# Shaping a minibinder against Actinopolyspora enoyl-CoA hydratase

The target, enoyl-CoA hydratase from Actinopolyspora: MANTDEVLAEHHDAVLLLTLNRPERLNAWTPTMRDRYCALLEEADRDPAVRSIVVTGAGNGFCAGSDITAPGVEHSVPADTSRGPNLSMSLGKPVITAINGTASGAGLAAALFTDIRFTSPEASLTTAFGRADLVAEHGVGWLLPKLVGIDRAMDLLLSARKVTGLQARSLGLVDRVVPRRKVLPSALEYARTLALEYSPAAMAEIKQRIYSGLETSSELAAYTAHNRMMTVLRGNGDSQGRTGPGRDGARSSSLD

The starting minibinder: MLDLLELVREALKEFGIDNAEDLLEFFEENLNDLKEFAKKYGYEDEDMDDFEEAIKIVAEMEQ

Modelled complex:
């Protein structure tokens, strides 16, 4: 019962609305909340009655990061790699986030990994991962350059500066900025339009192709870096054959 | 509904104003004109505080 209270699930016809529901703690993640959020996403992905998903926060904010005082936190670092904020990328259905206020650390990560983001002009967004969150940055280091470019990603991560929702829109962190009272309704209408006007197979194909393309770029980048290193080593009369392109089986191993 | 960043850009064009700081001054002096303009893009009178805030933020970004 307490676990179902930390994330609310409401059906709006073919749209599933998930609401992060710890407003008294600024919707900060607990291990229980994360597990329920991920379970609800996985269930929604399998449920033929659900065509699209919207995520928002209860109260005046979206999610202010991880709750390091919550039960179970001490044995779960870093526990999120298989079921974490990036799970939304793997779903065959679109996931839209209504960033209804502050989004920081793990909360911002969860929003950034969804497919489309709405917010208000004055919303406060920051990569200000706390020390624990900074260590486990949730894959944002991989994602952020793809959203905003390397220079902006470096600035956002190193400085941890706060940006407004409108600044975030200008940087490429969010897709639409609307009046605060219209953030959730606009996200729901966008999700409803996708649910009504597009086939599940077409949406899943589009999403899968987009994210698969990011993996291909990673492999090319690694190849380019290897060639650059070999050029330097040949200048010194040294040759190395220790890296091979063409490995299969493990996609996440291409990182960093 | 048009995104607020794009609404600011459209307002600069509509009123022939070169920057967001001047648009903010125009907004404060000509609220009814801005209300009529914003209605064309789906914004109601109670959204005008958010529109003004967007203009302020764009003006800060221009500094």
């Amino acid at each position: 019962m307490a676990n179902t209270d930390e994330v609310l699930a409401e059906h709006h016809d073919a749209v599933l609305l998930l609401t992060l529901n710890r407003p008294e703690r600024l919707n900060a993640w607990t291990p229980t909340m994360r597990d329920r959020y991920c379970a609800l996403l996985e269930e929604a992905d399998r449920d033929p009655a659900v065509r699209s998903i919207v995520v928002t926060g209860a109260g005046n904010g979206f999610c202010a990061g991880s709750d390091i005082t919550a039960p179970g936190v001490e044995h779960s670092v870093p526990a999120d790699t298989s079921r974490g904020p990036n799970l939304s990328m793997s779903l065959g259905k679109p996931v839209i986030t209504a960033i209804n206020g502050t989004a920081s650390g793990a909360g911002l990560a969860a929003a950034l990994f969804t497919d489309i983001r709405f917010t208000s002009p004055e919303a406060s967004l920051t990569t200000a991962f706390g020390r624990a969150d900074l260590v486990a940055e949730h894959g944002v280091g991989w994602l952020l350059p793809k959203l905003v470019g390397i220079d902006r990603a470096m600035d956002l991560l190193l400085s941890a500066r706060k940006v407004t929702g409108l600044q975030a829109r200008s940087l490429g962190l969010v897709d639409r900025v609307v009046p605060r009272r219209k953030v959730l309704p606009s996200a729901l209408e966008y999700a409803r339009t996708l649910a009504l006007e597009y086939s599940p197979a077409a949406m899943a194909e589009i999403k899968q192709r987009i994210y698969s393309g990011l993996e291909t770029s990673s492999e090319l980048a690694a190849y380019t870096a290897h060639n650059r290193m070999m050029t330097v080593l040949r200048g010194n009369g040294d040759s190395q054959g220790r890296t091979g392109p063409g490995r299969d089986g493990a996609r996440s191993s291409s990182l960093d | 509904m048009l995104d607020l960043l794009e609404l600011v850009r459209e307002a600069l064009k509509e009123f022939g104003i070169d920057n967001a700081e001047d648009l903010l001054e125009f907004f404060e002096e000509n609220l009814n004109d801005l209300k009529e303009f914003a209605k064309k893009y789906g914004y109601e009178d109670e959204d005008m505080d958010d529109f003004e805030e967007a203009i302020k933020i764009v003006a800060e970004m221009e500094q």

The site on the target has a nonpolar center formed by P121, L166, V177, V178 and P179. Around it lie the basic residues R169, R176, R180, R181 and K182, and the acidic E122. The binder meets this surface with its N-terminus, the start of helix 1, and helix 4 with its preceding loop. It has 63 residues, so every higher number below belongs to the target.

All structures and effects here are computed, with prediction rather than an assay deciding each outcome. Each design modifies the template, meaning the best sequence so far, and is compared with it.

## The nonpolar center and its basic rim

The first design is L4E, and its predicted affinity for the target decreases. In helix 1, L4 rests against P121, V177, V178 and P179 and forms a backbone hydrogen bond with V177. Glutamate keeps these contacts, so the likely cost is placing a charge against nonpolar groups. Elsewhere, the hydrogen bond from the binder's G42 to K182 disappears.

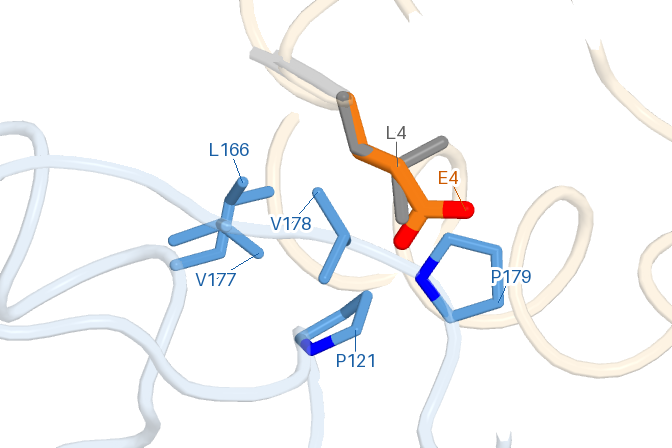
L4E beside P121 and V177 to P179, with the old side chain gray, the new one orange and target residues blue. Each close-up shows one of several predicted models, with close polar atoms joined by dashes; some don't hold up in repeat predictions, and the text doesn't count them.

For the E44L/D47A/D50P design, predicted affinity falls steeply. In the template, loop residue E44 forms a salt bridge with R181, while in helix 4, D47 pairs with R181 and K182 and D50 hydrogen-bonds to the R180 backbone. The variant cannot be placed reliably. Lost charge pairing and a proline within a helix are both plausible causes.

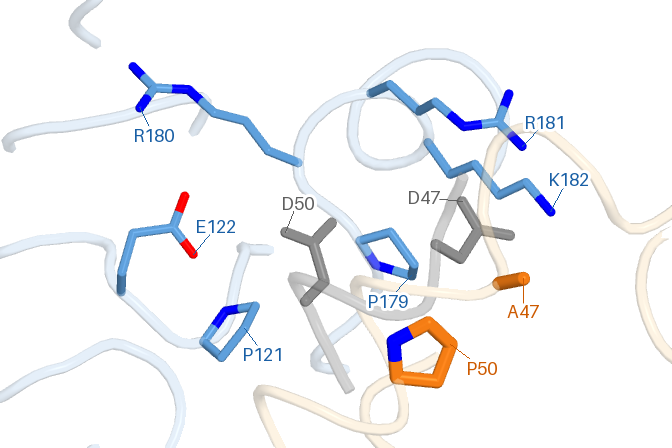
D47A and D50P, overlaid on the template's pose, near target P179 to K182.

Assuming the binder acquires L4I/G42S/Y43I, the complex is expected to be less stable. Isoleucine at position 4 no longer reaches V178. In the loop, S42 loses the backbone hydrogen bond to K182, and I43 gives up the tyrosine's contact with P179. Any of these losses could contribute.

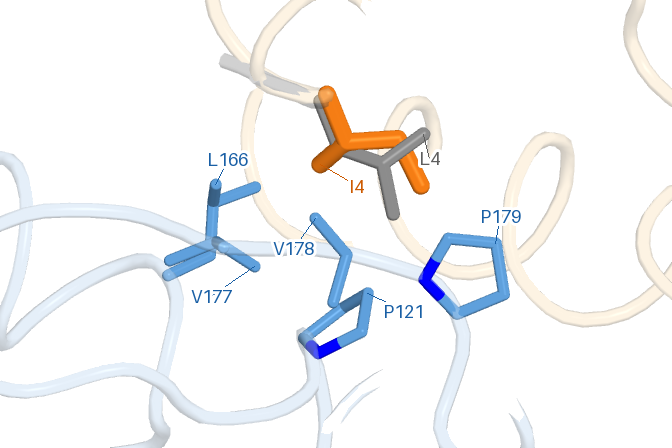
L4I among target P121, V177, V178 and P179.

The predicted effect of Y43H/E46L/D50S on binding is strongly negative. The substitutions replace the tyrosine lying on P179, a helix 4 glutamate paired with R181, and the aspartate bonded to the R180 backbone. No dependable arrangement emerges, but the result again suggests that the basic rim favors acidic partners.

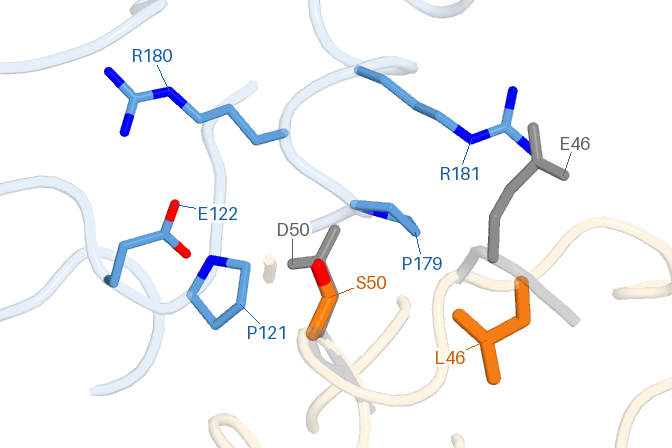
D50S and E46L, overlaid on the template's pose, near target P179, R180 and R181.

## The E122 edge and the R169 flank

With E53V, predicted affinity increases. In helix 4, E53 only grazes the target's E122, whereas valine sits against both P121 and E122. The binder's M61 also gains contact with S170. Removing a negative charge beside another probably helps, and the added packing may too. This design becomes the template.

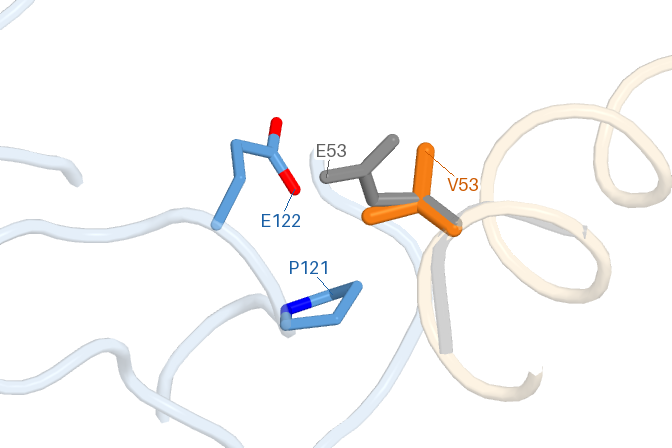
E53V beside target P121 and E122.

For V53Y, predicted affinity stays about level. Tyrosine touches P121 and E122 as valine does. Elsewhere, A54 gains contact with L166, while losses include D47's salt bridge to K182. Extra bulk at this already uncharged position seems to add little, and the template keeps valine.

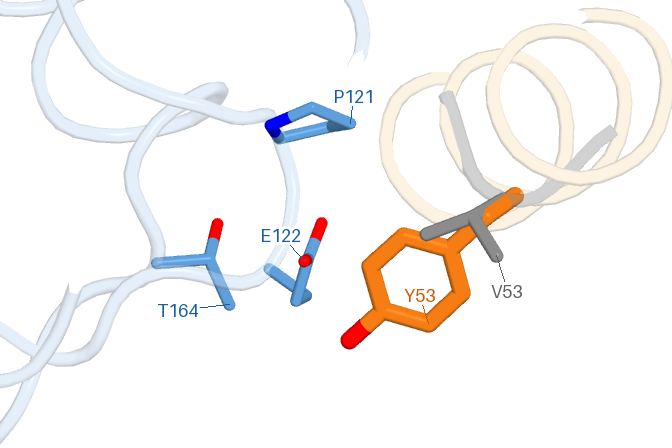
V53Y near target P121, E122 and T164.

If the binder acquires L4K/E6A/D47S, the modelled complex is much less stable. Lysine puts a charge where leucine meets the nonpolar center. The other substitutions remove the acids that pair with R169, from helix 1, and with R181 and K182, from helix 4. The variant's placement is uncertain, and the three effects cannot be separated.

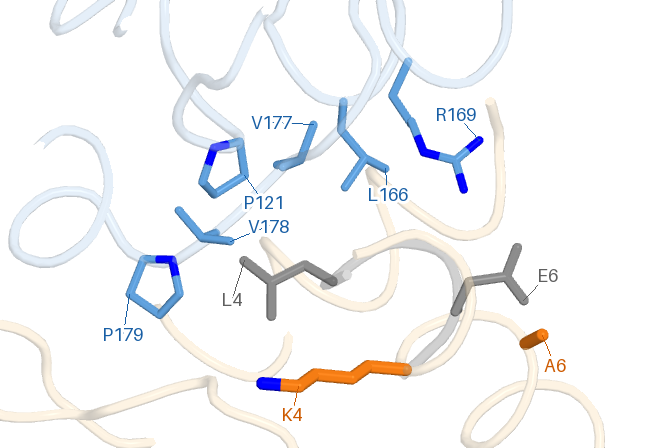
L4K and E6A, overlaid on the template's pose, near target R169 and V177 to P179.

The computed effect of L5Y/E25K/V58A on binding is positive. Y5 in helix 1 covers L166, R169 and S170, as leucine does, and a ring with a hydroxyl may suit this partly polar patch. K25 in helix 2 makes no lasting target contact, and position 58 in helix 4 only brushes L166 before and after. Nearby, A54 gains packing against P121 and L166. No substitution can take sole credit, and all three enter the template.

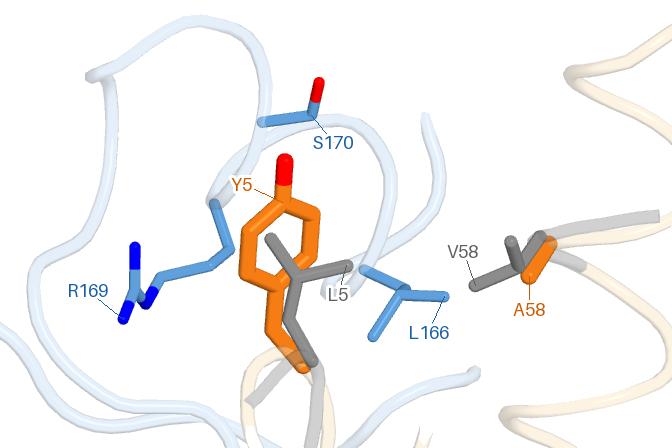
L5Y and V58A beside target L166, R169 and S170.

The L2K/D3T/N19Y design's predicted affinity decreases sharply. Of these loop residues, only D3 engages the target steadily: it pairs with R169, lies against R176 and V177, and hydrogen-bonds to the V177 backbone. Threonine cannot form that salt bridge, making D3T the leading suspect, although there is no trustworthy bound structure to check.

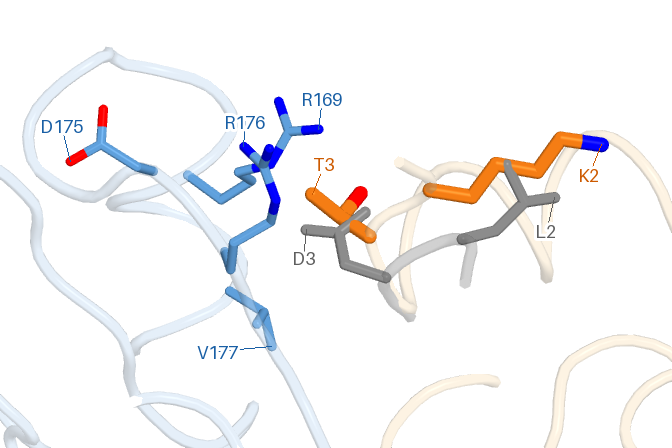
D3T and L2K, overlaid on the template's pose, near target R169, R176 and V177.

For R9E/L12M/V53N, predicted affinity rises. Positions 9 and 12 in helix 1 have no persistent target contact in either form. N53 gives up valine's packing on P121 and just skims E122, while D50 gains contact with P121. The contacts do not readily explain the gain. Position 53 remains uncharged, and R9E might improve overall attraction to the basic site. All three substitutions are carried forward.

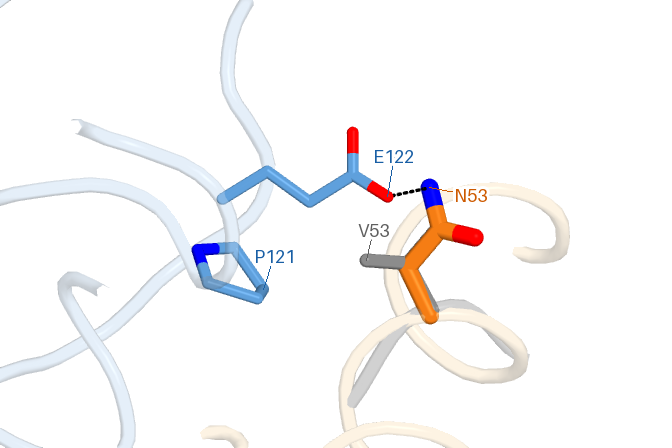
V53N beside target P121 and E122.

## The surface around L166 and V177

With A54Y/I57S/M61T, the complex is predicted to be far less stable. Along helix 4 of the template, A54 fits against P121 and L166, I57 against P121, T164 and L166, and M61 against Q167. Tyrosine may crowd the alanine's space, while serine and threonine offer less nonpolar surface. Both ideas remain tentative because the variant has no well-defined binding mode.

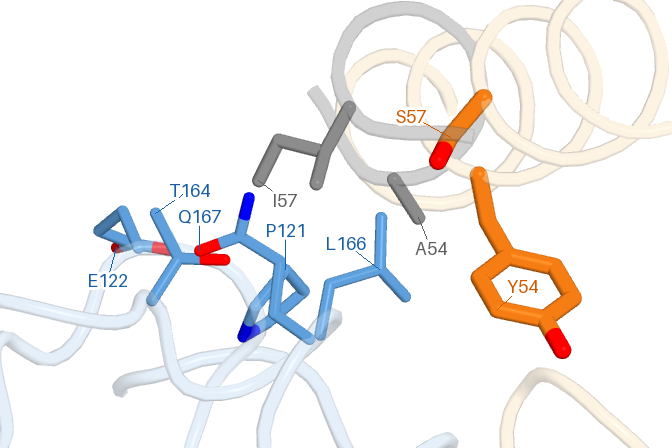
I57S and A54Y near target P121, T164 and L166.

The modelled effect of L4F/F27L/A58L on binding is strongly negative. F4 retains leucine's partners, and L58 now presses on L166, but A54 loses L166 and D50 loses P121. The larger side chains may shift helix 4. F27L, in helix 2 and without steady target contact, could instead disturb the binder's own fold.

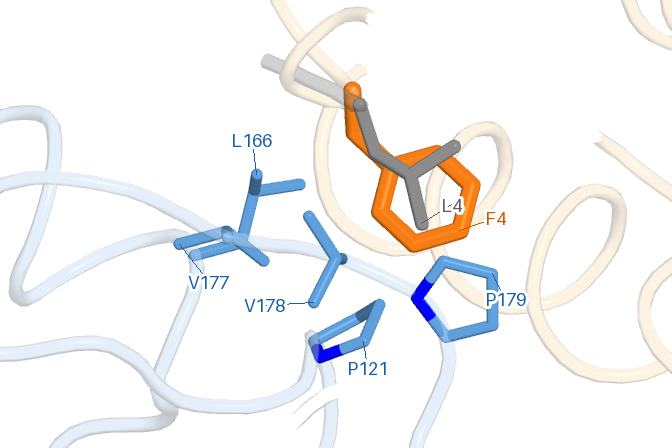
L4F among target P121, L166 and V177 to P179.

Predicted affinity for the L4F/E6L/D47F design decreases greatly. F4 again keeps the central contacts, but L6 scarcely reaches R169, and F47 lies against P179, R181 and K182 without aspartate's salt bridges. Nonpolar contact appears a poor replacement for charge pairing here, though F4 may share the blame.

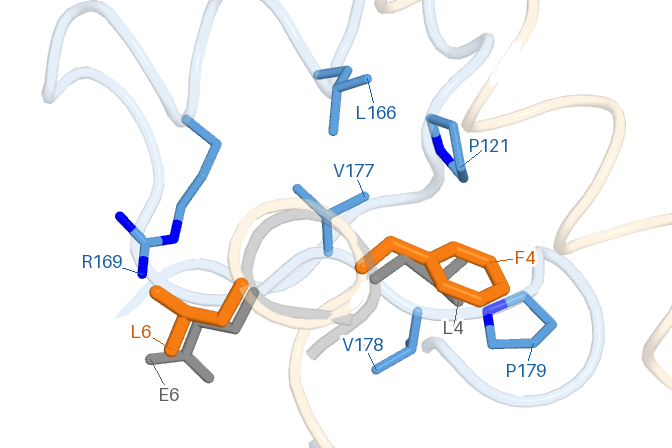
L4F and E6L near target P121, R169 and V177.

For L4K/Y5W/D50E, computed affinity falls far below the template's. Lysine again brings charge to the central leucine's position, tryptophan enlarges the ring facing L166 and R169, and glutamate lengthens the side chain bonded to the R180 backbone. The variant's orientation is unresolved, but the earlier L4E result makes the charge at position 4 a reasonable suspect.

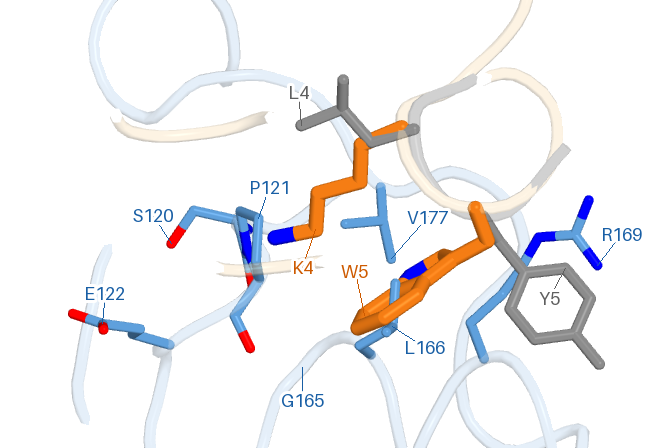
Y5W and L4K, overlaid on the template's pose, near target P121, L166, R169 and V177.

Assuming the binder acquires D3Y/Y5D/A58M, the complex is expected to be less stable. Y3 hydrogen-bonds to R176 and touches V178 but loses aspartate's links to R169 and V177. D5 pairs with R169 at the expense of the tyrosine's packing, and E6 loses its own bridge to that arginine. M58 meets L166 as A54 leaves it. The new interactions, including a salt bridge from D50 to R180, apparently do not repay the losses.

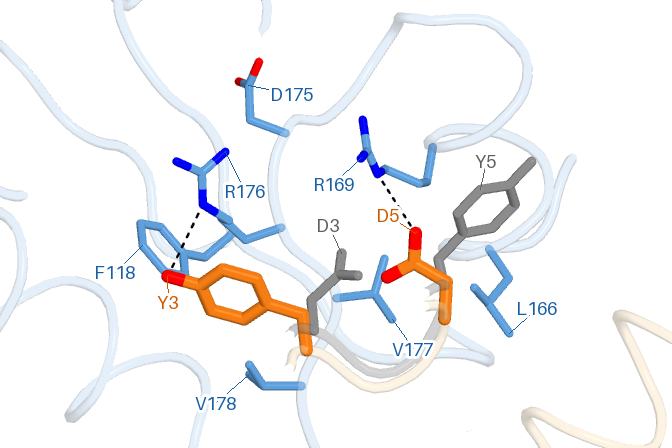
D3Y and Y5D near target L166, R169, R176 and V177.

## The interface as a whole

The best design is the template established by R9E/L12M/V53N. Relative to the start, it carries L5Y/R9E/L12M/E25K/E53N/V58A and is predicted to bind far better.

Its sequence: MLDLYELVEEAMKEFGIDNAEDLLKFFEENLNDLKEFAKKYGYEDEDMDDFENAIKIAAEMEQ

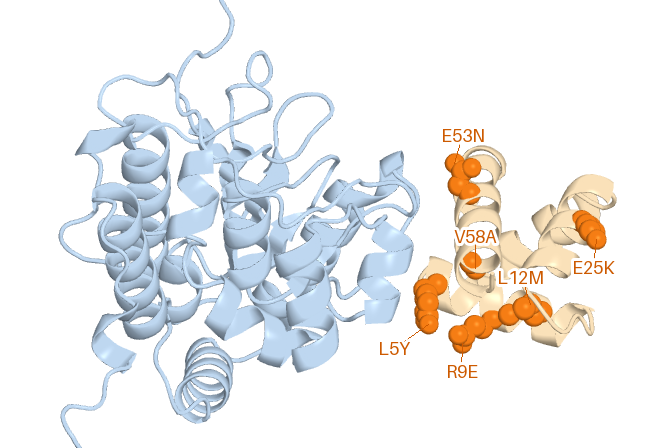
The final complex, with the target pale blue, the binder pale orange and side chains that differ from the start as orange spheres.

The predictions favor a nonpolar center flanked by acids. At binder position 4, they prefer leucine against the target's P121 and V177 to P179. Glutamate alone lowers predicted affinity there, as does every combination containing lysine, isoleucine or phenylalanine. Beside it, the favored design places Y5 over L166, R169 and S170, and Y43 on P179. Helix 4 supplies a small A54 and nonpolar I57 and M61, with position 58 kept small.

Around this center, the predictions favor D3 and E6 facing the target's R169, E46 and D47 facing the R181 and K182 rim, and D50 reaching the R180 backbone. Position 53 is the exception: beside the target's E122, an uncharged side chain is preferred. The changes to avoid appear to be charging the center, stripping acids from the rim and crowding helix 4 against L166, although the last two lessons rest on substitutions tested only in combination.